Engineer: The starting design is a nanobody against a SIS domain-containing protein, with both chains numbered sequentially.

Target: MKARDKFYSAIKGILDGISKDEGANLDKAARIMADAIEAGHLIYVFGTGGHSYICAEEMFYRTGGLVPVNSMLDAGVSLAFGAGRSTWIERLPGYSQRVIKSYGLGEGDVLIVGNAYGINSATIDAAVEGKRLGAKVIAITSPAFSRQIPKDHPARHPSGKNLFELEEVDVVLDNHMPLGDAVVEVEGLEGVKVGPSSTMANAFTINSLVVTVVEMLVERGVEPPVWVSSNMPGGDERNAKYLKKYGPVIKHLL

Starting nanobody: QVQLQESGGGLVQAGGSLRLSCAASGHTFSLRAMGWFRQAPGKEREFVGAILLRVGYTSYADSVKDRFTISRDNAKNTVYLEMNNLKPEDTAVYYCAASRSYLIDEEYKKHFKYWGQGTQVTVSS

Here is the predicted structure of the unmutated complex.
């Protein structure tokens, strides 16, 4: 079997597992988001640590995605502004508390905290601060990974806590990511796996959540605020009304 | 929970100016927006304008754009409506309203859950 076929098979298994097992938690998270959207509140998304940053990007400003999303696209934890230093910053206690505070979320809003591993300071501090400010908190993370990491590992928050166990988290969406993220063993490469899984697992979870929210809003008789393709006829006109409406309140939209 | 008190209404000649105030009290920390609606005799209550309290962004009805200005003093939990170049058709009861929603235009009247008692503005010709 080719390494790319092993990768495909592993990823398919992860996505099938999410689809099979996470429905109840997806529904619970979607109800929280649908309630917030119907009431005229915002969804905030913070992706911490490495490629977990894509959680914030994946829900933000894309065809078929939700409009009232104020993603926290912080430069300090973005690979685009310094990959190595983003690792240092995500491990810095107190950093993400100030990021969360600066966006102005509060009661009625929703904070989604996405981190594949669920152990670092940026992740833990964000969830705690979001709840302290009165938001509902949804976590996208891997309990299986978090449980296996020693309490004294240097990547951990000083408290040693796991995101999925926090009292502050209202719903956990398990991304089914395996220990170590990479899923393919290649003959001749001993002791190292390749082919990371977390980006696809998180993106699938995010979009499974988005489509569930849209379905709930339709069932309630609420027109879902959804971006359309700007590359299709009428797309610019439809999207322009949302840009005007949300531009004053979504930090990175204009 | 939240109480709104308007002041500053009265009689003014066409072309004149008037300033309304609305002070909020109670659980004001949860408010996201405050604004103004008006109701002329025999007509439905209509949106005049609103302000997002944190960022100061304003939205106005087309009929009052460029004549009316909304401002806020967050330290006093107060918003103001400055009305200039008043016309007889501006005659109405003006109501202060407040919302926990970020959406502030006339399609979102349902999100304004807190209302004042109203103050009369009469513009004579």
């Amino acid at each position: 079997m080719k390494a790319r076929d092993k990768f495909y098979s592993a990823i398919k298994g992860i996505l099938d597992g999410i689809s099979k097992d996470e429905g109840a938690n997806l529904d619970k998270a979607a109800r929280i988001m649908a309630d917030a959207i119907e009431a005229g509140h915002l969804i905030y998304v913070f992706g911490t640590g490495g490629h977990s940053y894509i959680c914030a990007e994946e829900m933000f400003y894309r065809t078929g995605g939700l409009v009232p999303v104020n993603s926290m696209l912080d430069a300090g934890v973005s690979l685009a502004f310094g990959a190595g230093r983003s690792t240092w910053i995500e491990r810095l206690p107190g950093y993400s508390q100030r990021v969360i505070k600066s966006y102005g979320l509060g009661e009625g809003d929703v904070l989604i905290v996405g981190n594949a591993y669920g152990i670092n300071s940026a992740t833990i501090d964000a969830a705690v601060e979001g709840k302290r400010l009165g938001a509902k908190v949804i976590a996208i993370t891997s309990p299986a990974f978090s449980r296996q990491i020693p309490k004294d590992h240097p990547a951990r928050h000083p408290s040693g806590k796991n995101l999925f166990e926090l009292e502050e988290v209202d719903v956990v969406l398990d991304n089914h990511m395996p220990l170590g993220d990479a899923v393919v063993e290649v003959e001749g490469l001993e002791g190292v796996k390749v082919g990371p899984s977390s980006t696809m697992a998180n993106a699938f979870t995010i979009n499974s959540l988005v489509v569930t929210v849209v379905e709930m809003l339709v069932e309630r008789g609420v027109e879902p605020p959804v971006w359309v393709s700007s590359n299709m006829p009428g797309g610019d006109e439809r999207n322009a009304k949302y840009l005007k409406k949300y531009g004053p309140v979504i930090k990175h939209l204009l | 929970q939240v109480q709104l008190q308007e002041s500053g209404g009265g009689l003014v000649q066409a072309g004149g100016s008037l300033r309304l105030s609305c002070a909020a009290s109670g659980h004001t920390f949860s408010l996201r927006a405050m604004g103004w609606f008006r109701q002329a005799p025999g007509k439905e209550r209509e949106f005049v304008g609103a302000i997002l309290l944190r960022v100061g962004y304003t939205s106005y009805a087309d009929s009052v754009k460029d004549r009316f200005t909304i401002s806020r003093d967050n330290a006093k939990n107060t918003v103001y409506l400055e009305m200039n170049n008043l016309k007889p058709e501006d005659t109405a009861v003006y109501y202060c309203a407040a919302s926990r929603s970020y959406l502030i235009d006339e399609e979102y009247k349902k999100h304004f859950k807190y209302w004042g008692q109203g103050t009369q503005v009469t513009v004579s010709s």

How does it sit?

Analyst: Mostly on CDR3, where binder Tyr102 lies against the target's Gly40, His41, Leu42, Asp109 and Val249, while binder Leu103 and Tyr108 meet target Lys245. CDR1 pairs Arg32 with target Asp109, and CDR2 rests Tyr57 on target Pro248. These structures and all binding effects are computed, not measured, and may be mistaken.

Engineer: What does changing binder His111 to Val do?

Analyst: Predicted affinity falls sharply. The CDR3 histidine rests on target Ala39, and with valine no reliable binding mode emerges. A short, branched side chain may fit poorly there.

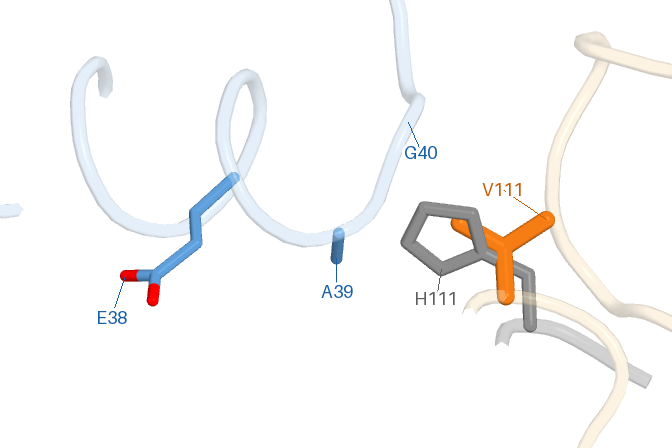
Binder His111 to Val near target Glu38, Ala39 and Gly40, with the old side chain gray, the new one orange and target residues blue. These views use one predicted model apiece and draw its polar contacts as dashes; only those that persist from model to model count as bonds in the text.

Engineer: What about binder Tyr102 to His with Tyr108 to His?

Analyst: This mutant is predicted to bind better and becomes the best design so far. His102 keeps the hydrogen bonds to target Gly40 and Asp109, while His108 still touches target Lys245 without tyrosine's hydrogen bond. Binder Arg54 gains contact with target Gly104. Smaller rings may settle more easily, but neither change can be credited alone.

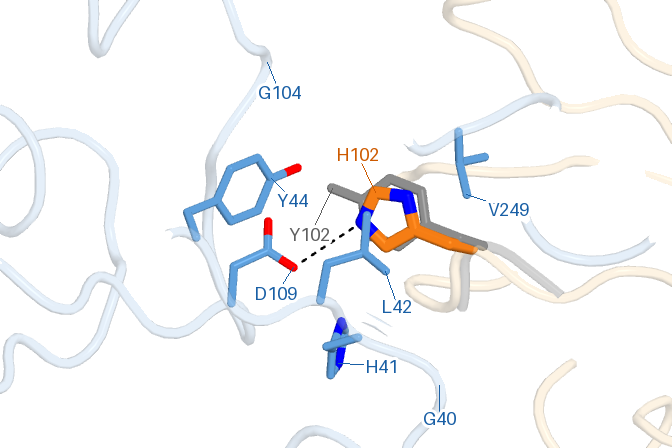
Binder Tyr102 to His among target Gly40, His41, Leu42 and Asp109.

Engineer: On that design, what about binder Arg32 to Lys, Arg54 to Gln and Ser101 to Arg?

Analyst: The modelled interface deteriorates badly, with no dependable placement. Before, Arg32 bonds to target Asp109 and the Glu107 backbone, Arg54 to the target Ser102 backbone, and Ser101 to the target Gly40 backbone. Lysine may not reproduce arginine's bonding, and a bulky residue 101 may crowd the target loop.

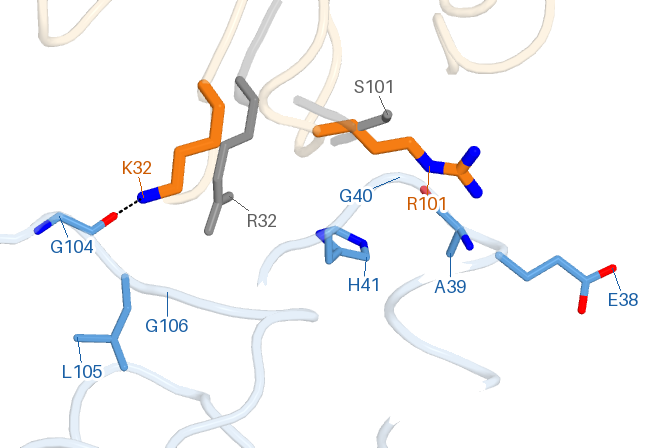
Binder Arg32 to Lys and Ser101 to Arg near target Gly40, His41 and Gly106.

Engineer: And binder Arg54 to Lys with Leu103 to Trp?

Analyst: It is predicted to bind far worse, and its position becomes uncertain. Leu103 fits against target Gly40 and Tyr246, where tryptophan may be too large. Arg54's backbone contact is also at stake, so the cause is not isolated.

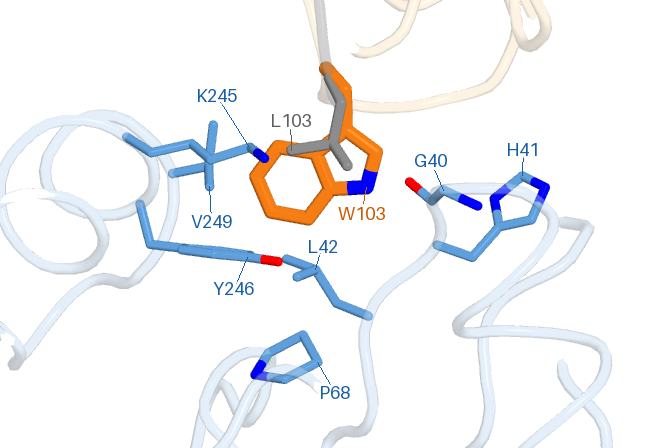
Binder Leu103 to Trp beside target Gly40, Lys245 and Tyr246.

Engineer: How does binder His111 to Val fare in the design with His102 and His108?

Analyst: Predicted affinity falls here too. Histidine's contact with target Ala39 again gives way to an uncertain placement, suggesting that valine suits neither background.

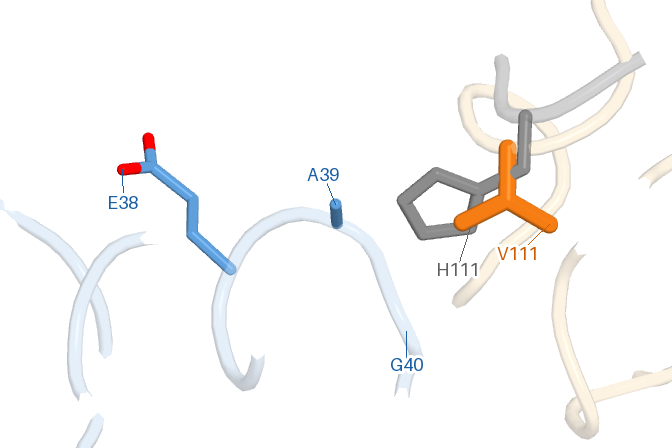
Binder His111 to Val beside target Glu38, Ala39 and Gly40.

Engineer: What follows from binder Arg54 to Ser and His102 to Phe?

Analyst: A large drop in predicted affinity, with no trustworthy arrangement. Phenylalanine cannot make His102's hydrogen bond to target Asp109, and serine is probably too short to reach target Ser102 as Arg54 does. Either could matter.

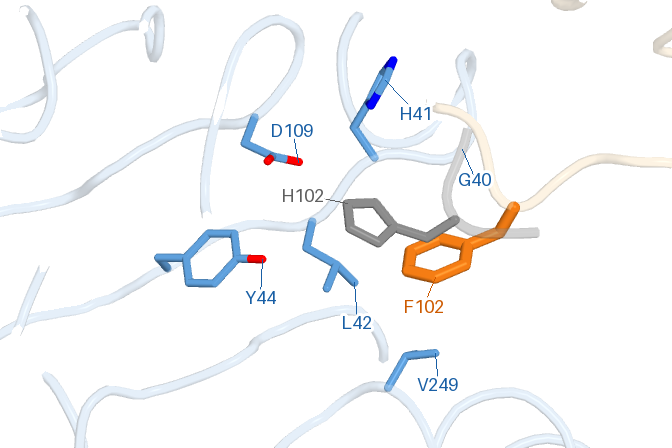
Binder His102 to Phe near target Leu42, Tyr44 and Asp109.

Engineer: And binder Tyr57 to Phe with Arg100 to His?

Analyst: Predicted affinity is about the same, so the best design so far stays. Phe57 still lies on target Pro248, suggesting the hydroxyl is dispensable. His100 only grazes target His41, giving up arginine's hydrogen bond there and its salt bridge to target Glu107, at no evident net cost.

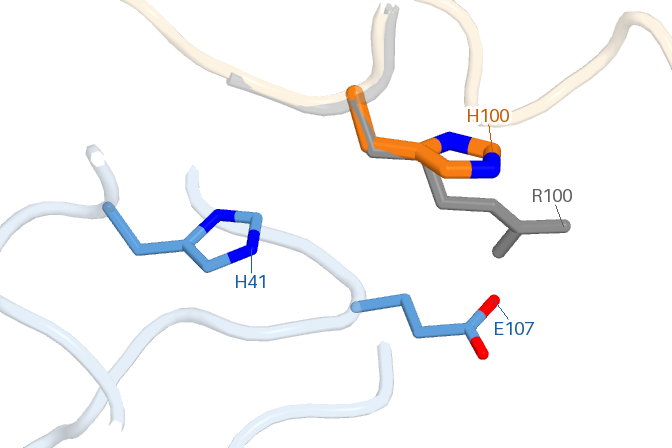
Binder Arg100 to His near target His41 and Glu107.

Engineer: What does binder His102 to Arg do alone?

Analyst: The modelled interface improves, and this becomes the best design so far. Arginine keeps the backbone bond to target Gly40 and the packing on Leu42 and Val249. Its charged tip forms a salt bridge with target Asp109 and hydrogen bonds to Tyr44 and the Gly104 backbone, which probably explains the gain. Binder Arg32 picks up a bond to target His41, while binder Arg100 and Ser101 lose theirs to target His41 and Gly40.

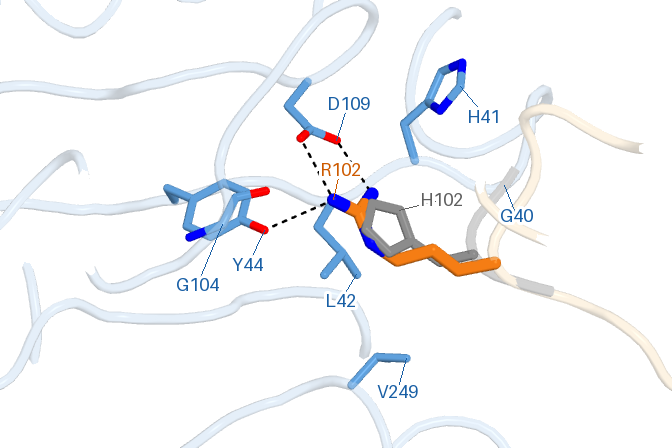
Binder His102 to Arg among target Tyr44, Gly104 and Asp109.

Engineer: From there, what about binder Arg54 to Lys, Arg100 to Lys and His111 to Leu?

Analyst: Predicted affinity rises, and all three are carried forward. Lys100 keeps the salt bridge to target Glu107, but Lys54 loses the bond to target Ser102, and Leu111 only brushes target Glu38 and Ala39. Binder Arg102 also loses its bond to target Gly104. The gain may come indirectly, since binder Ser101 now bonds to the target Ala39 backbone and binder Asp105 pairs with target Lys245.

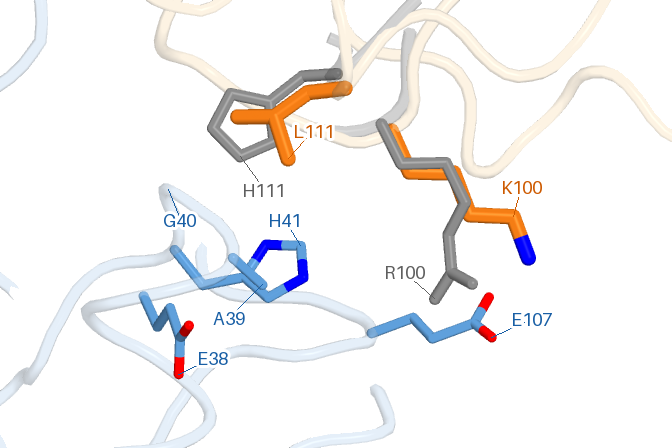
Binder His111 to Leu and Arg100 to Lys near target Ala39 and Glu107.

Engineer: And binder Asp105 to Gln with Lys109 to Gln?

Analyst: The pair is predicted to bind better, giving a new best design so far. Gln105 lies against target Lys245 in place of aspartate's salt bridge, while the binder's own Glu107 takes over that pairing and its His108 adds a hydrogen bond. Binder Arg102 regains its bond to target Gly104. Residue 109 has no lasting target contact either way, though it could influence the loop's shape.

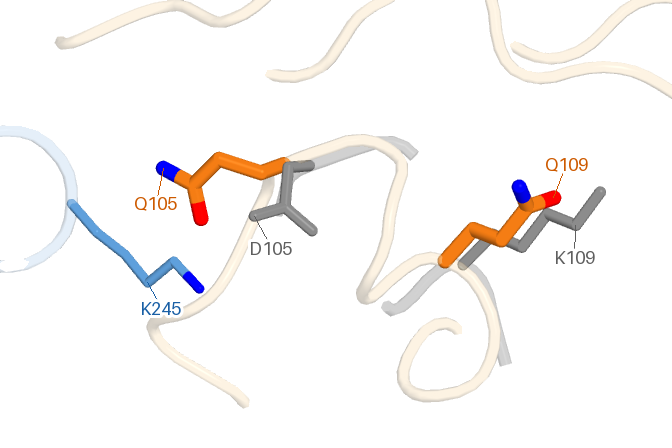
Binder Asp105 to Gln and Lys109 to Gln, shown with target Lys245.

Engineer: What happens with binder Ser30 to Thr and Leu111 to Phe?

Analyst: The modelled interface deteriorates despite added contact. Thr30 sits more firmly on target Glu107, and Phe111 extends from target Ala39 to Gly40. However, binder Arg102 loses its backbone bond to Gly40, binder Ser101 shifts from Ala39 to Gly40, and binder Gln105 leaves target Lys245. The larger ring may displace CDR3.

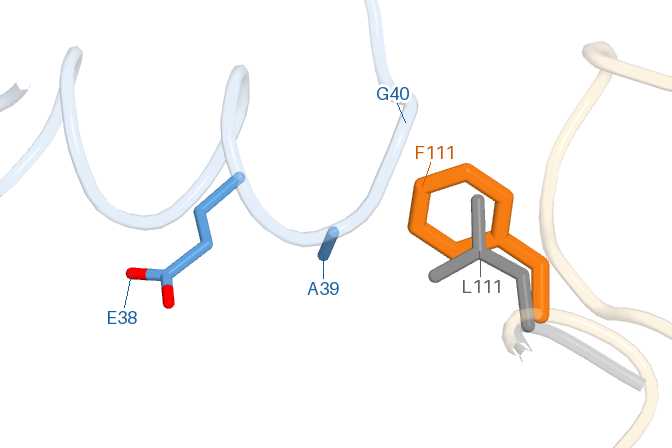
Binder Leu111 to Phe against target Glu38, Ala39 and Gly40.

Engineer: And binder Phe29 to Asn, Arg102 to Leu and Glu107 to Gln?

Analyst: Predicted affinity plunges, and no convincing complex forms. Leucine cannot make arginine's polar contacts around target Asp109, and glutamine lacks the charge to pair with target Lys245. Phe29 makes no consistent target contact but might support CDR1.

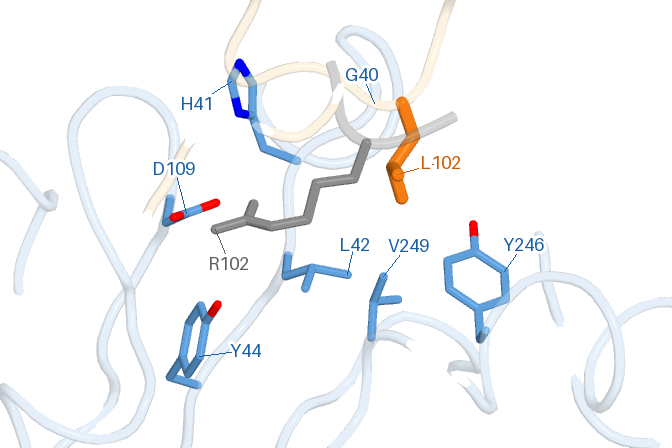
Binder Arg102 to Leu near target Leu42, Tyr44 and Asp109.

Engineer: What about binder Arg32 to Leu with Lys54 to Leu?

Analyst: This mutant is predicted to bind much worse, without a settled position. Lys54 only skims target Tyr103 and Gly104, so the likelier cause is losing Arg32's bonds to target His41, Glu107 and Asp109.

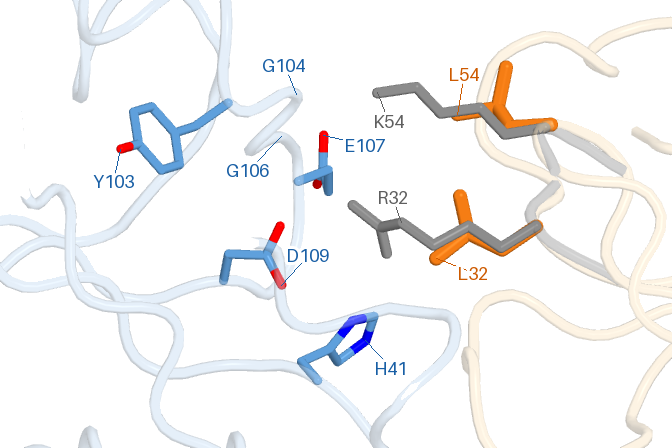
Binder Arg32 to Leu and Lys54 to Leu near target His41, Gly104 and Asp109.

Engineer: And binder Lys100 to Leu with Arg102 to Phe?

Analyst: The modelled interface deteriorates greatly. Phe102 keeps the backbone bond to target Gly40 and the packing on Leu42 and Val249, but loses the bonds to Tyr44, Gly104 and Asp109. Leu100 drops the salt bridge to target Glu107, and binder Arg32 lets go of that residue's backbone. Hydrophobic contact seems a poor substitute on this acidic patch.

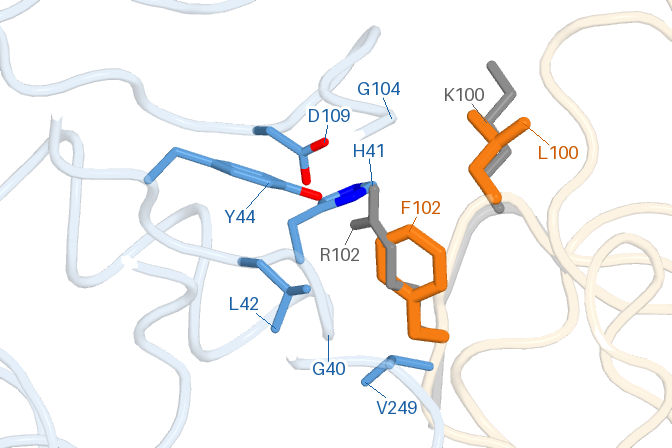
Binder Arg102 to Phe and Lys100 to Leu near target His41, Tyr44 and Asp109.

Engineer: How about binder Ser101 to Gly, Arg102 to Tyr and His108 to Tyr?

Analyst: Predicted affinity falls steeply. Gly101 loses the bond to target Ala39, and Tyr102 offers target Asp109 a hydrogen bond instead of a salt bridge, without bonding to Tyr44 or Gly104. Binder Arg32 loses its bonds to target His41 and Glu107. Tyr108 keeps histidine's contacts with target Lys245, so the other changes are likelier causes.

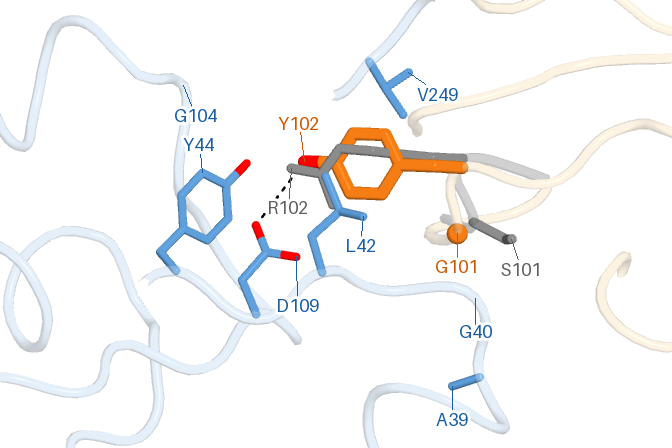
Binder Arg102 to Tyr and Ser101 to Gly near target Ala39, Tyr44 and Asp109.

Engineer: Which design is best overall?

Analyst: The one carrying Lys54, Lys100, Arg102, Gln105, His108, Gln109 and Leu111. It is predicted to bind far better than the start, with moderate confidence in the interface.

Its sequence: QVQLQESGGGLVQAGGSLRLSCAASGHTFSLRAMGWFRQAPGKEREFVGAILLKVGYTSYADSVKDRFTISRDNAKNTVYLEMNNLKPEDTAVYYCAASKSRLIQEEHQKLFKYWGQGTQVTVSS

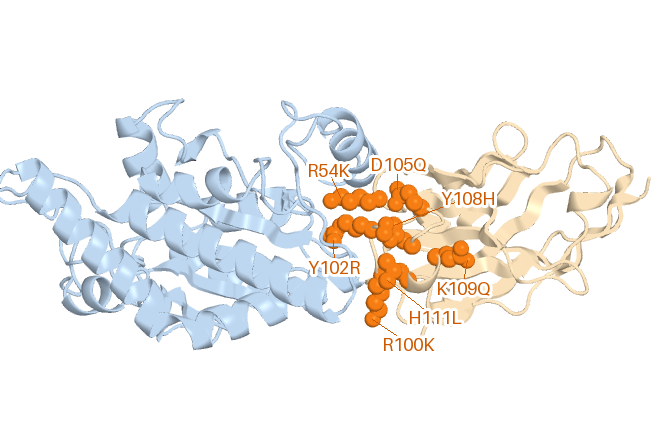
The whole final complex, with the target pale blue, the binder pale orange and side chains that differ from the start as orange spheres.

Engineer: So what does this target want from a binder?

Analyst: The predictions favor positive charge facing target Glu107 and Asp109. The clearest case is binder Arg102, which combines packing, hydrogen bonds and a salt bridge. Binder Arg32 supports it, as does Lys100, whose charge seems less essential. Around target Lys245, they favor binder Leu103, Gln105, Glu107 and His108. They also favor a small polar binder residue at 101 and leucine at 111 against target Ala39, and an aromatic ring at 57 on target Pro248.

They disfavor valine at binder position 111. Less certainly, since these changes come in groups, they disfavor purely hydrophobic residues at 32 or 102 and extra bulk at 101, 103 or 111.